User: The target is ribonuclease P protein component 1 from the DPANN group.

Target sequence: MKHKLSDVLKHEFVGREIEIISCTNPSLVGKKGVVVDETKNTFTIDEKGTFKKVLKSHIIFRTKFQGKVLEIDGKELVFRPEDRIKRR

Starting nanobody, numbered sequentially: QVQLQESGGGLVQAGGSLRLSCAASGRTSSIMDMGWFRQAPGKEREFVAAIDLEGDSTYDADSVKGRFAISRDNAKNTVYLQMNSLKPEDTAVYYCAALTILANDGIITLKVYWGQGTQVTVSS

Here is the predicted structure of the unmutated complex.
């Protein structure tokens, strides 16, 4: 593979499946969904046809990148916050 | 596990220049991206600029585009912010940040380390 793991931060998360492993709302722990929208501070995930909007700072989540499991605390997603999400 | 020390701040007149430095120590092999953020009194900390490990990609906030340039010297584990055409609105505490990646039990974790900040004051 030609990419560094930090390259995950250079792309929006739309289209990636995430699993919430910790959340300020305990009912979301263990939920998996595809990210359908990302803003500076939020993800919207599609969990089996139900859309949930969550604050990035409220979750720790897992996603796969280049065959590896990444565990990310949403509070750590600080690089390029103003430019992280391209306009649709 | 990573310590960051900023330097180069100070008082400068509008239109002037400053160069900030941030030296990293500790587990520097885990550092990927490095960057600069700033916080003015009464405002949230905001992104200024970032550079990837190999220096191939840089990113600038719109408010500083064309005026600030980030660079890094990996042999010295140091990142720099060249600030030109400074304006009073650039007055802030400037913080260095380092994104690290650690593998533990087959899971890859991202962590950001922060410096303590250096004051930049731009007088009119």
């Amino acid at each position: 593979m030609k990419h560094k793991l930090s390259d995950v931060l250079k792309h929006e998360f739309v289209g990636r499946e995430i699993e919430i492993i910790s959340c300020t709302n305990p009912s979301l722990v263990g939920k998996k969904g595809v990210v359908v929208d990302e803003t500076k501070n939020t993800f919207t995930i599609d969990e089996k046809g139900t859309f949930k909007k969550v604050l990035k700072s409220h979750i720790i989540f897992r996603t796969k990148f280049q065959g590896k499991v990444l565990e990310i605390d949403g509070k750590e997603l600080v690089f390029r916050p103003e430019d992280r999400i391209k306009r649709r | 596990q990573v310590q960051l020390q900023e330097s180069g701040g100070g008082l400068v007149q509008a239109g002037g220049s400053l160069r900030l430095s941030c030296a990293a120590s500790g587990r520097t092999s885990s550092i990927m991206d490095m960057g600069w953020f700033r916080q003015a009194p009464g405002k949230e900390r905001e992104f200024v600029a970032a550079i990837d490990l190999e220096g191939d990609s840089t990113y600038d906030a719109d408010s500083v585009k064309g005026r600030f340039a980030i660079s890094r010297d990996n042999a010295k584990n140091t990142v720099y912010l060249q600030m030109n055409s400074l304006k009073p609105e650039d007055t802030a505490v400037y913080y260095c940040a380092a994104l690290t990646i650690l593998a533990n039990d087959g899971i890859i974790t991202l962590k950001v380390y922060w410096g303590q900040g250096t004051q930049v004051t731009v007088s009119s």

All structures and binding effects here are computed estimates, untested by experiment.

Thr109 in the binder's CDR3 only grazes target Glu71. Is Thr109→Arg neutral for binding?

Expert: No, it's predicted to be highly beneficial. Arg109 lies against Glu71 and forms a salt bridge with it, which probably outweighs repulsion from nearby target Arg62. This becomes the best design so far.

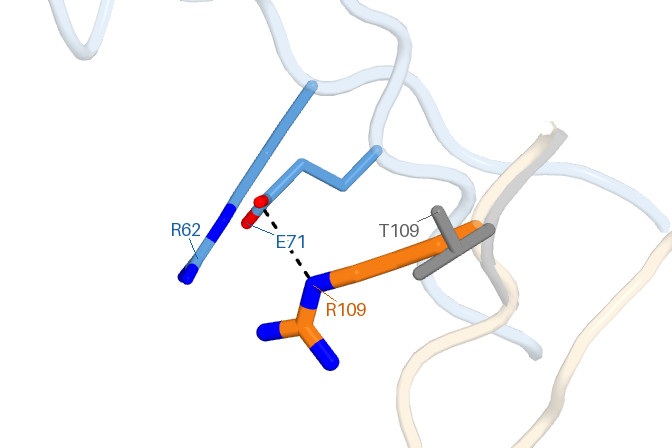
Thr109→Arg, with the old side chain gray, the new one orange, and target Arg62 and Glu71 blue. Each close-up shows one of several predicted models, with close polar atoms joined by dashes; the text follows the consensus of the predictions, so the two can differ.

User: Ser29 in CDR1 has a backbone hydrogen bond to target Lys2, and Ile107 in CDR3 touches target Val69 and Glu71. Briefly, what do Ser29→Thr and Ile107→Met do to binding?

Expert: They impair predicted binding. Met107 adds contact with target Arg62, but Thr29 has no steady partner. The lost hydrogen bond may matter, though either change could be responsible.

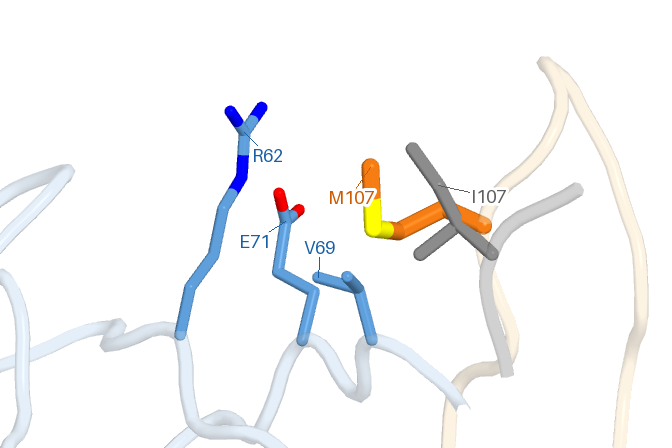
Ile107→Met beside target Arg62, Val69 and Glu71.

User: Asp33 in CDR1 hydrogen-bonds to target Ser6 and touches Phe79, while Asp52 in CDR2 pairs with target Lys10. Assess whether Asp33→Trp with Asp52→Asn damages binding.

Expert: It does; predicted binding suffers badly, and no reliable complex emerges. Tryptophan may be too bulky, and neutral asparagine cannot keep the salt bridge.

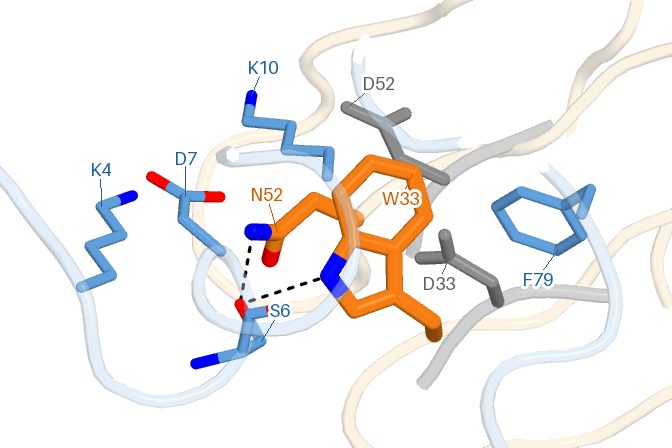
Asp33→Trp and Asp52→Asn near target Ser6, Lys10 and Phe79.

User: Ile101 in CDR3 rests against target Lys2 and Leu5. Is Ile101→Glu together with Asp33→Trp neutral?

Expert: No, the pair is predicted to be very detrimental, leaving the binder's placement uncertain. Trp33 is again a suspect, but a charge beside the target's nonpolar Leu5 could also hurt.

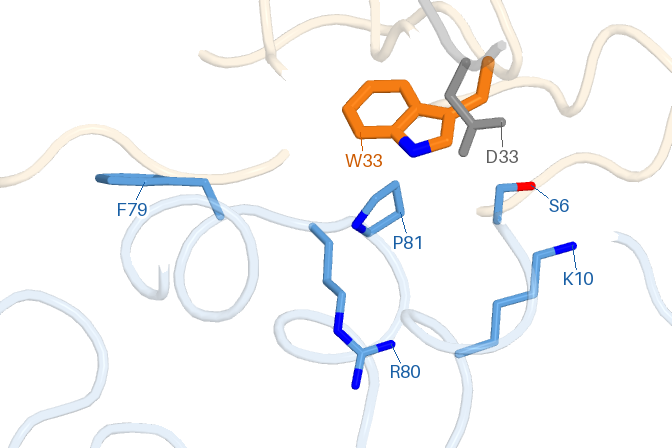
Asp33→Trp near target Ser6, Lys10 and Phe79.

User: Back to binder Ser29 and its bond to target Lys2. In brief, how does Ser29→Glu affect binding?

Expert: It has essentially no predicted effect and isn't kept. The backbone bond survives, plausibly because it doesn't need the serine side chain. Binder Asp33 gains a salt bridge to target Lys10, without evident benefit.

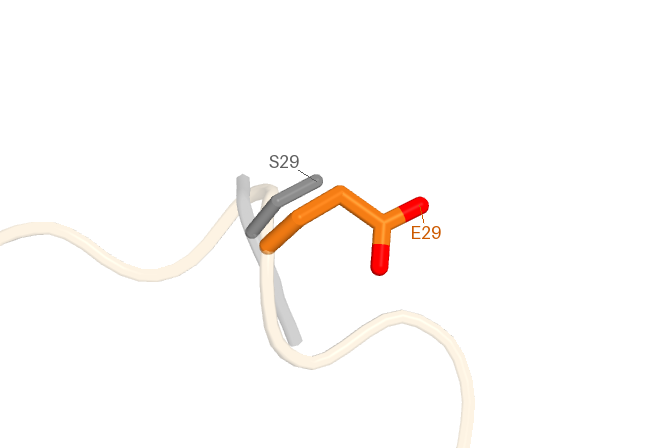
Ser29→Glu, with no target residue close enough to draw.

User: Leu110 in CDR3 sits against target Leu9 and Ile72. Does Leu110→Ile damage binding?

Expert: It doesn't; predicted binding improves, and Ile110 joins Arg109 in the best design so far. It keeps both contacts and adds target Glu76, while binder Asp33 pairs with target Lys10. Branching nearer the backbone may fit this patch better.

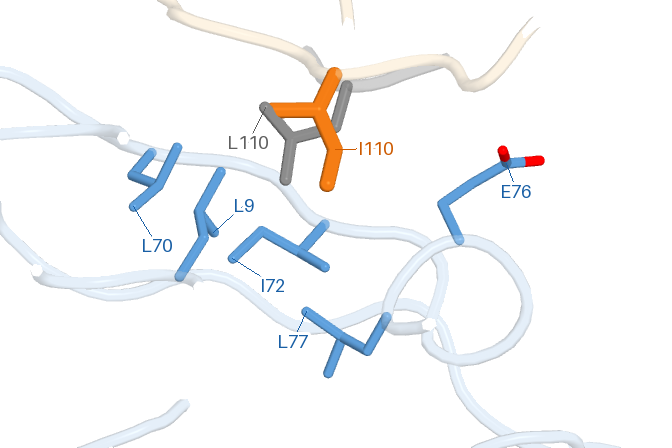
Leu110→Ile among target Leu9, Ile72 and Glu76.

User: Ala97 in CDR3 touches target Phe79. Is Ala97→Pro a neutral change?

Expert: No, it's strongly detrimental in the model. Pro97 still meets Phe79, but CDR1 loses contacts with target Lys2 and Leu5. Proline's rigid ring and missing amide hydrogen may distort the base of CDR3.

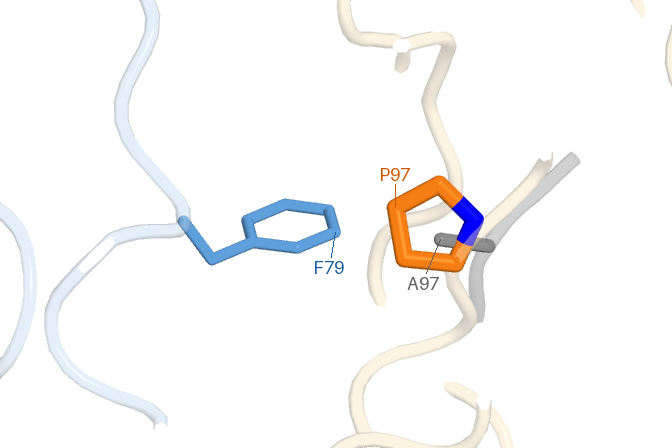
Ala97→Pro beside target Phe79.

User: Met32 in CDR1 leans on target Lys2 and Leu5. What does Met32→Glu do to binding, combined with Ala97→Trp beside target Phe79?

Expert: The pair severely impairs predicted binding, with no trustworthy arrangement of the chains. Tryptophan may crowd Phe79, and glutamate may suit Leu5 poorly.

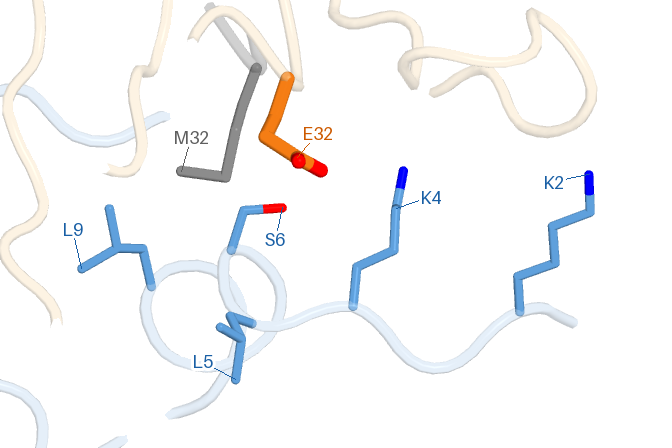
Met32→Glu near target Lys2, Leu5 and Ser6.

User: Binder Ile107 now touches only target Val69. Assess whether Ile107→Tyr harms binding.

Expert: It does; modeled binding suffers. Tyr107 keeps Val69, reaches target Glu71 and hydrogen-bonds to Arg62, yet binder Ser29, Met32 and Ile101 lose target Lys2. The ring may gain local contacts at the expense of the wider fit.

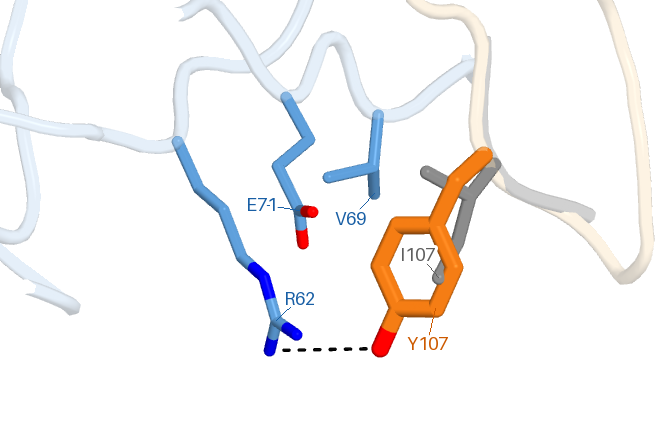
Ile107→Tyr beside target Arg62, Val69 and Glu71.

User: Val112 in CDR3 nestles against target Glu76, Val78 and Phe79, with a backbone hydrogen bond to Glu76. Is Val112→Ala neutral?

Expert: No, it's expected to be very detrimental. Ala112 keeps the hydrogen bond but loses the packing, probably because a lone methyl group cannot fill the space.

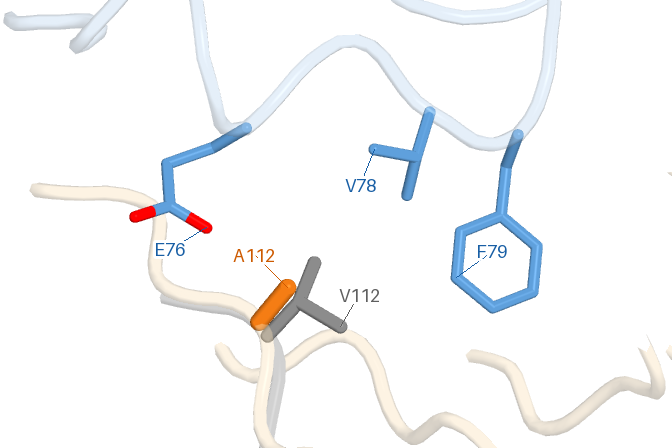
Val112→Ala beside target Glu76, Val78 and Phe79.

User: Tyr59 in CDR2 contacts target Lys10 and Pro81. Ile108 in CDR3 contacts target Lys68 and Leu70, pairing backbones with Val69 and Glu71. Briefly, how do Tyr59→Thr and Ile108→Phe affect binding?

Expert: They impair it in the prediction. Thr59 only brushes target Pro81 and Arg84. Phe108 preserves the backbone pairing but trades target Leu70 for Leu5. Lost packing at either site could explain the decline.

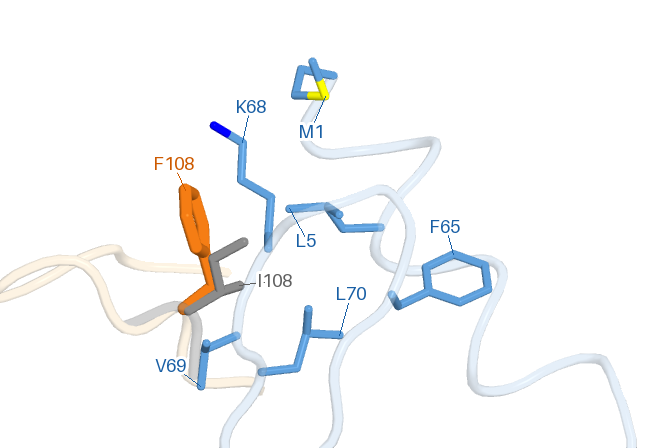
Ile108→Phe among target Leu5, Lys68, Val69 and Leu70.

User: Binder Arg109 has its salt bridge to target Glu71. Does Arg109→Glu damage binding?

Expert: It does; computed binding suffers greatly, and the binder finds no convincing placement. Facing Glu71 with another negative charge likely turns attraction into repulsion.

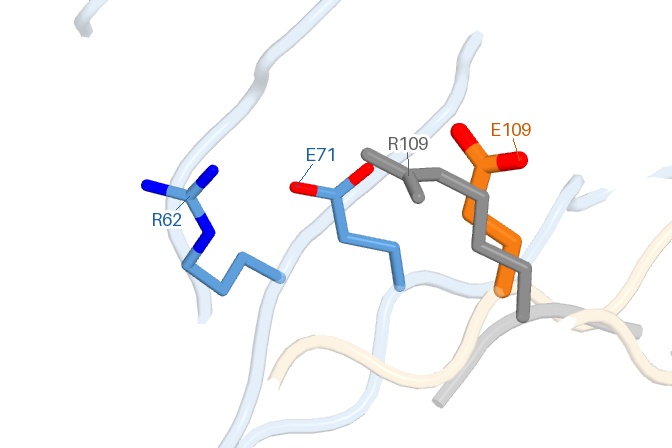
Arg109→Glu beside target Arg62 and Glu71.

User: Binder Asp33 meets target Ser6, Lys10 and Phe79, and Leu99 in CDR3 meets target Leu9 and Phe79. Is Asp33→Met with Leu99→Tyr neutral?

Expert: No, it's predicted to be highly detrimental. Met33 keeps its neighbors but loses the hydrogen bond and salt bridge. Tyr99 adds hydrogen bonds to the target backbone at Glu76, Val78 and Phe79, while contacts with target Lys2 disappear elsewhere. These contacts don't clearly explain so large a drop.

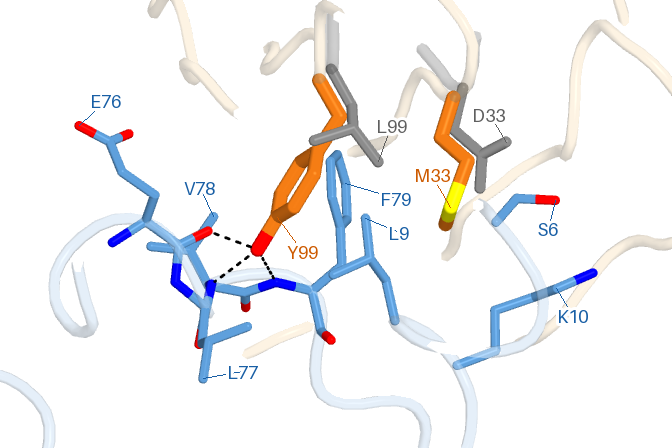
Leu99→Tyr and Asp33→Met near target Ser6, Leu9, Lys10, Glu76 and Phe79.

User: Return to binder Val112, against target Glu76, Val78 and Phe79. What does Val112→Leu do to binding?

Expert: It sharply impairs predicted binding, giving no dependable complex. Since alanine also fares badly, this site seems to need valine's size and shape.

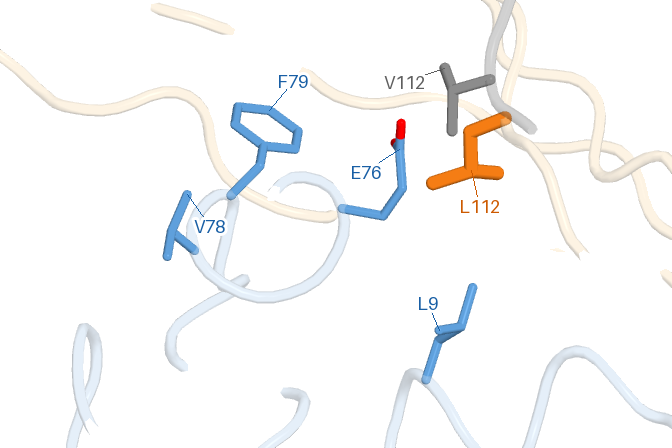
Val112→Leu among target Leu9, Glu76, Val78 and Phe79.

User: Assess whether Arg109→Ser, replacing the partner of target Glu71, damages binding.

Expert: It does; modeled binding suffers heavily. Ser109 hardly reaches Glu71, much like the original threonine. Arginine's length and positive charge appear to be what count.

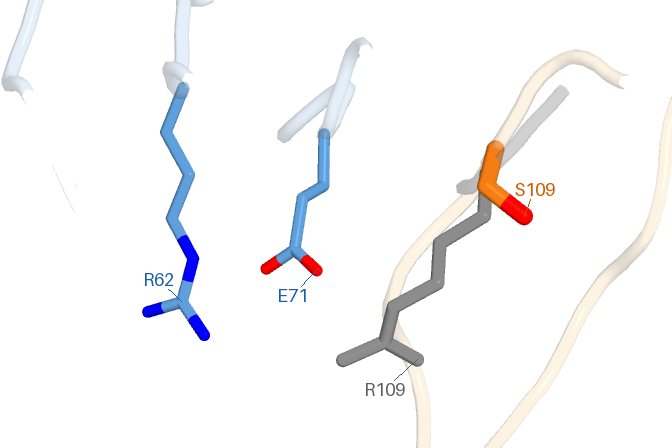
Arg109→Ser beside target Arg62 and Glu71.

User: Binder Leu99 lies against target Leu9 and Phe79. Is Leu99→Phe neutral?

Expert: No, it's very detrimental to predicted binding, and the complex cannot be modeled with confidence. Phenylalanine is also hydrophobic, so its larger, flat shape is the likely problem.

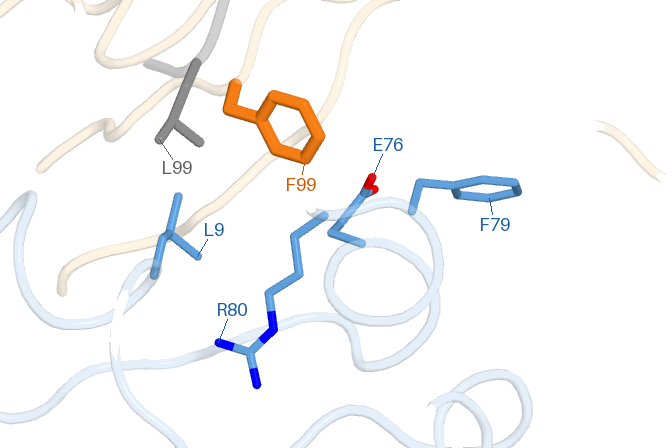
Leu99→Phe near target Leu9, Glu76 and Phe79.

User: Binder Asp33 still meets target Ser6, Lys10 and Phe79, while Gly106 in CDR3 skims target Lys68 and Val69. In short, what do Asp33→Phe and Gly106→Asn do to binding?

Expert: They improve predicted binding, and both enter the best design so far. Phe33 settles against target Ser6, Leu9, Lys10 and Phe79, and Asn106 pairs its backbone with that of target Val69. The phenyl ring may fill this largely nonpolar patch better than flexible methionine or larger tryptophan, while Asn106 may extend the strand pairing. Neither change can be credited alone.

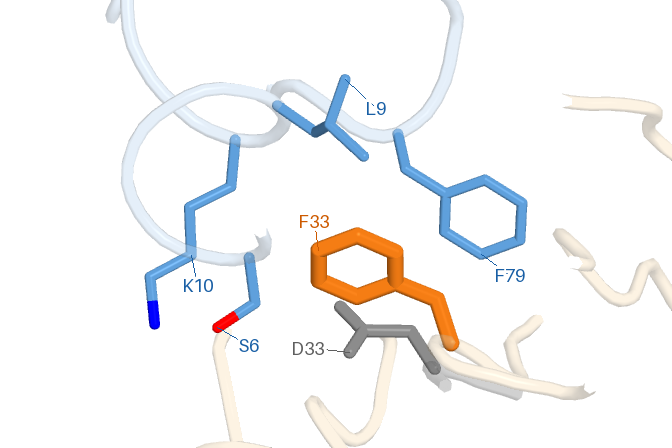
Asp33→Phe among target Ser6, Leu9, Lys10 and Phe79.

User: Binder Tyr59 touches target Lys10 and Pro81 and now hydrogen-bonds to the backbone of Phe79, the residue that binder Leu99 rests on. Does Tyr59→Phe with Leu99→Asp damage binding?

Expert: It does; expected binding suffers severely. Phe59 keeps its packing but lacks the hydroxyl for that bond. Asp99 still touches Phe79, where burying a charge is probably costly, though the two effects can't be separated.

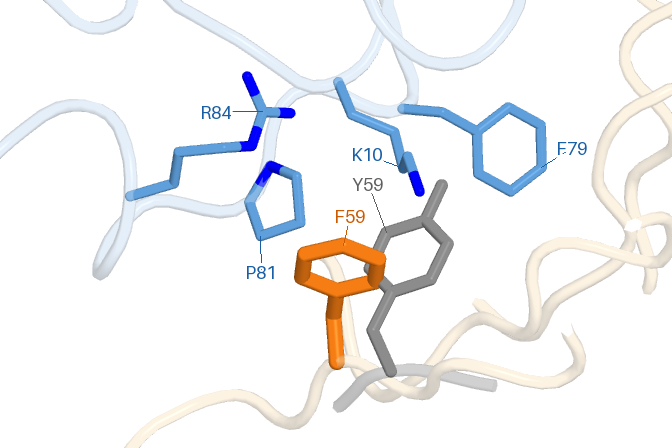
Tyr59→Phe near target Lys10, Phe79 and Pro81.

User: Binder Ile110 contacts target Leu9, Ile72 and Glu76. Is the reversal Ile110→Leu neutral?

Expert: No, it's predicted to be detrimental. Leu110 loses Glu76, and binder Val112 loses target Phe79, suggesting that isoleucine also helps seat nearby residues.

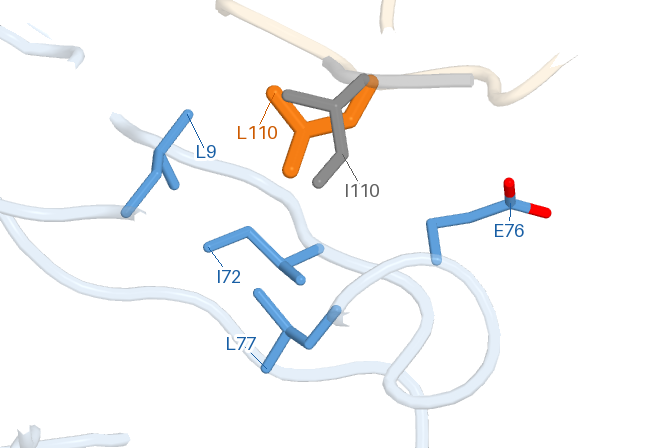
Ile110→Leu among target Leu9, Ile72 and Glu76.

User: Which design is best overall, and what does this target want from a binder?

Expert: The best carries Asp33→Phe, Gly106→Asn, Thr109→Arg and Leu110→Ile. It is predicted to bind far better than the starting nanobody, with a confidently modeled interface.

Final sequence: QVQLQESGGGLVQAGGSLRLSCAASGRTSSIMFMGWFRQAPGKEREFVAAIDLEGDSTYDADSVKGRFAISRDNAKNTVYLQMNSLKPEDTAVYYCAALTILANDNIIRIKVYWGQGTQVTVSS

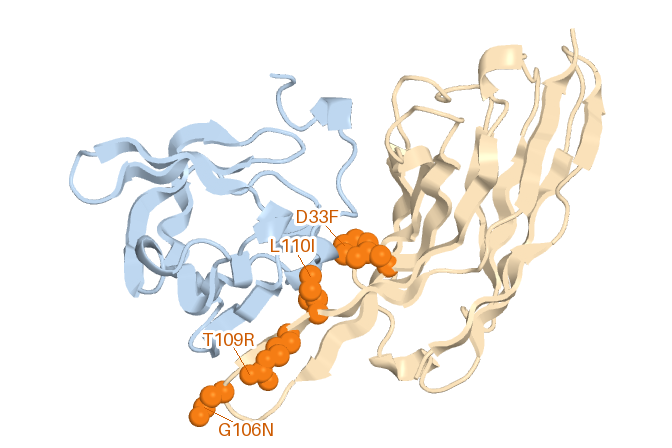
The final complex, with the target pale blue, the binder pale orange and the changed side chains as orange spheres.

The predictions favor a CDR3 that pairs its backbone with target Val69 and Glu71, through binder Asn106 and Ile108. Along that strand, the clearest preferences are a long, positive Arg109 facing Glu71 and a beta-branched Ile110 against target Leu9, Ile72 and Glu76.

They also favor closely fitted hydrophobic side chains around target Phe79: the binder's small Ala97, aliphatic Leu99 and Val112, and aromatic Phe33, whose benefit is seen only together with Asn106. Binder Tyr59 adds packing and a hydrogen bond nearby.

They disfavor short or negative side chains at binder position 109, proline at 97, aromatic rings at 99 or 107, and shrinking or enlarging Val112. Tryptophan at 33 or 97 and aspartate at 99 are suspect too, though each appears only in paired changes.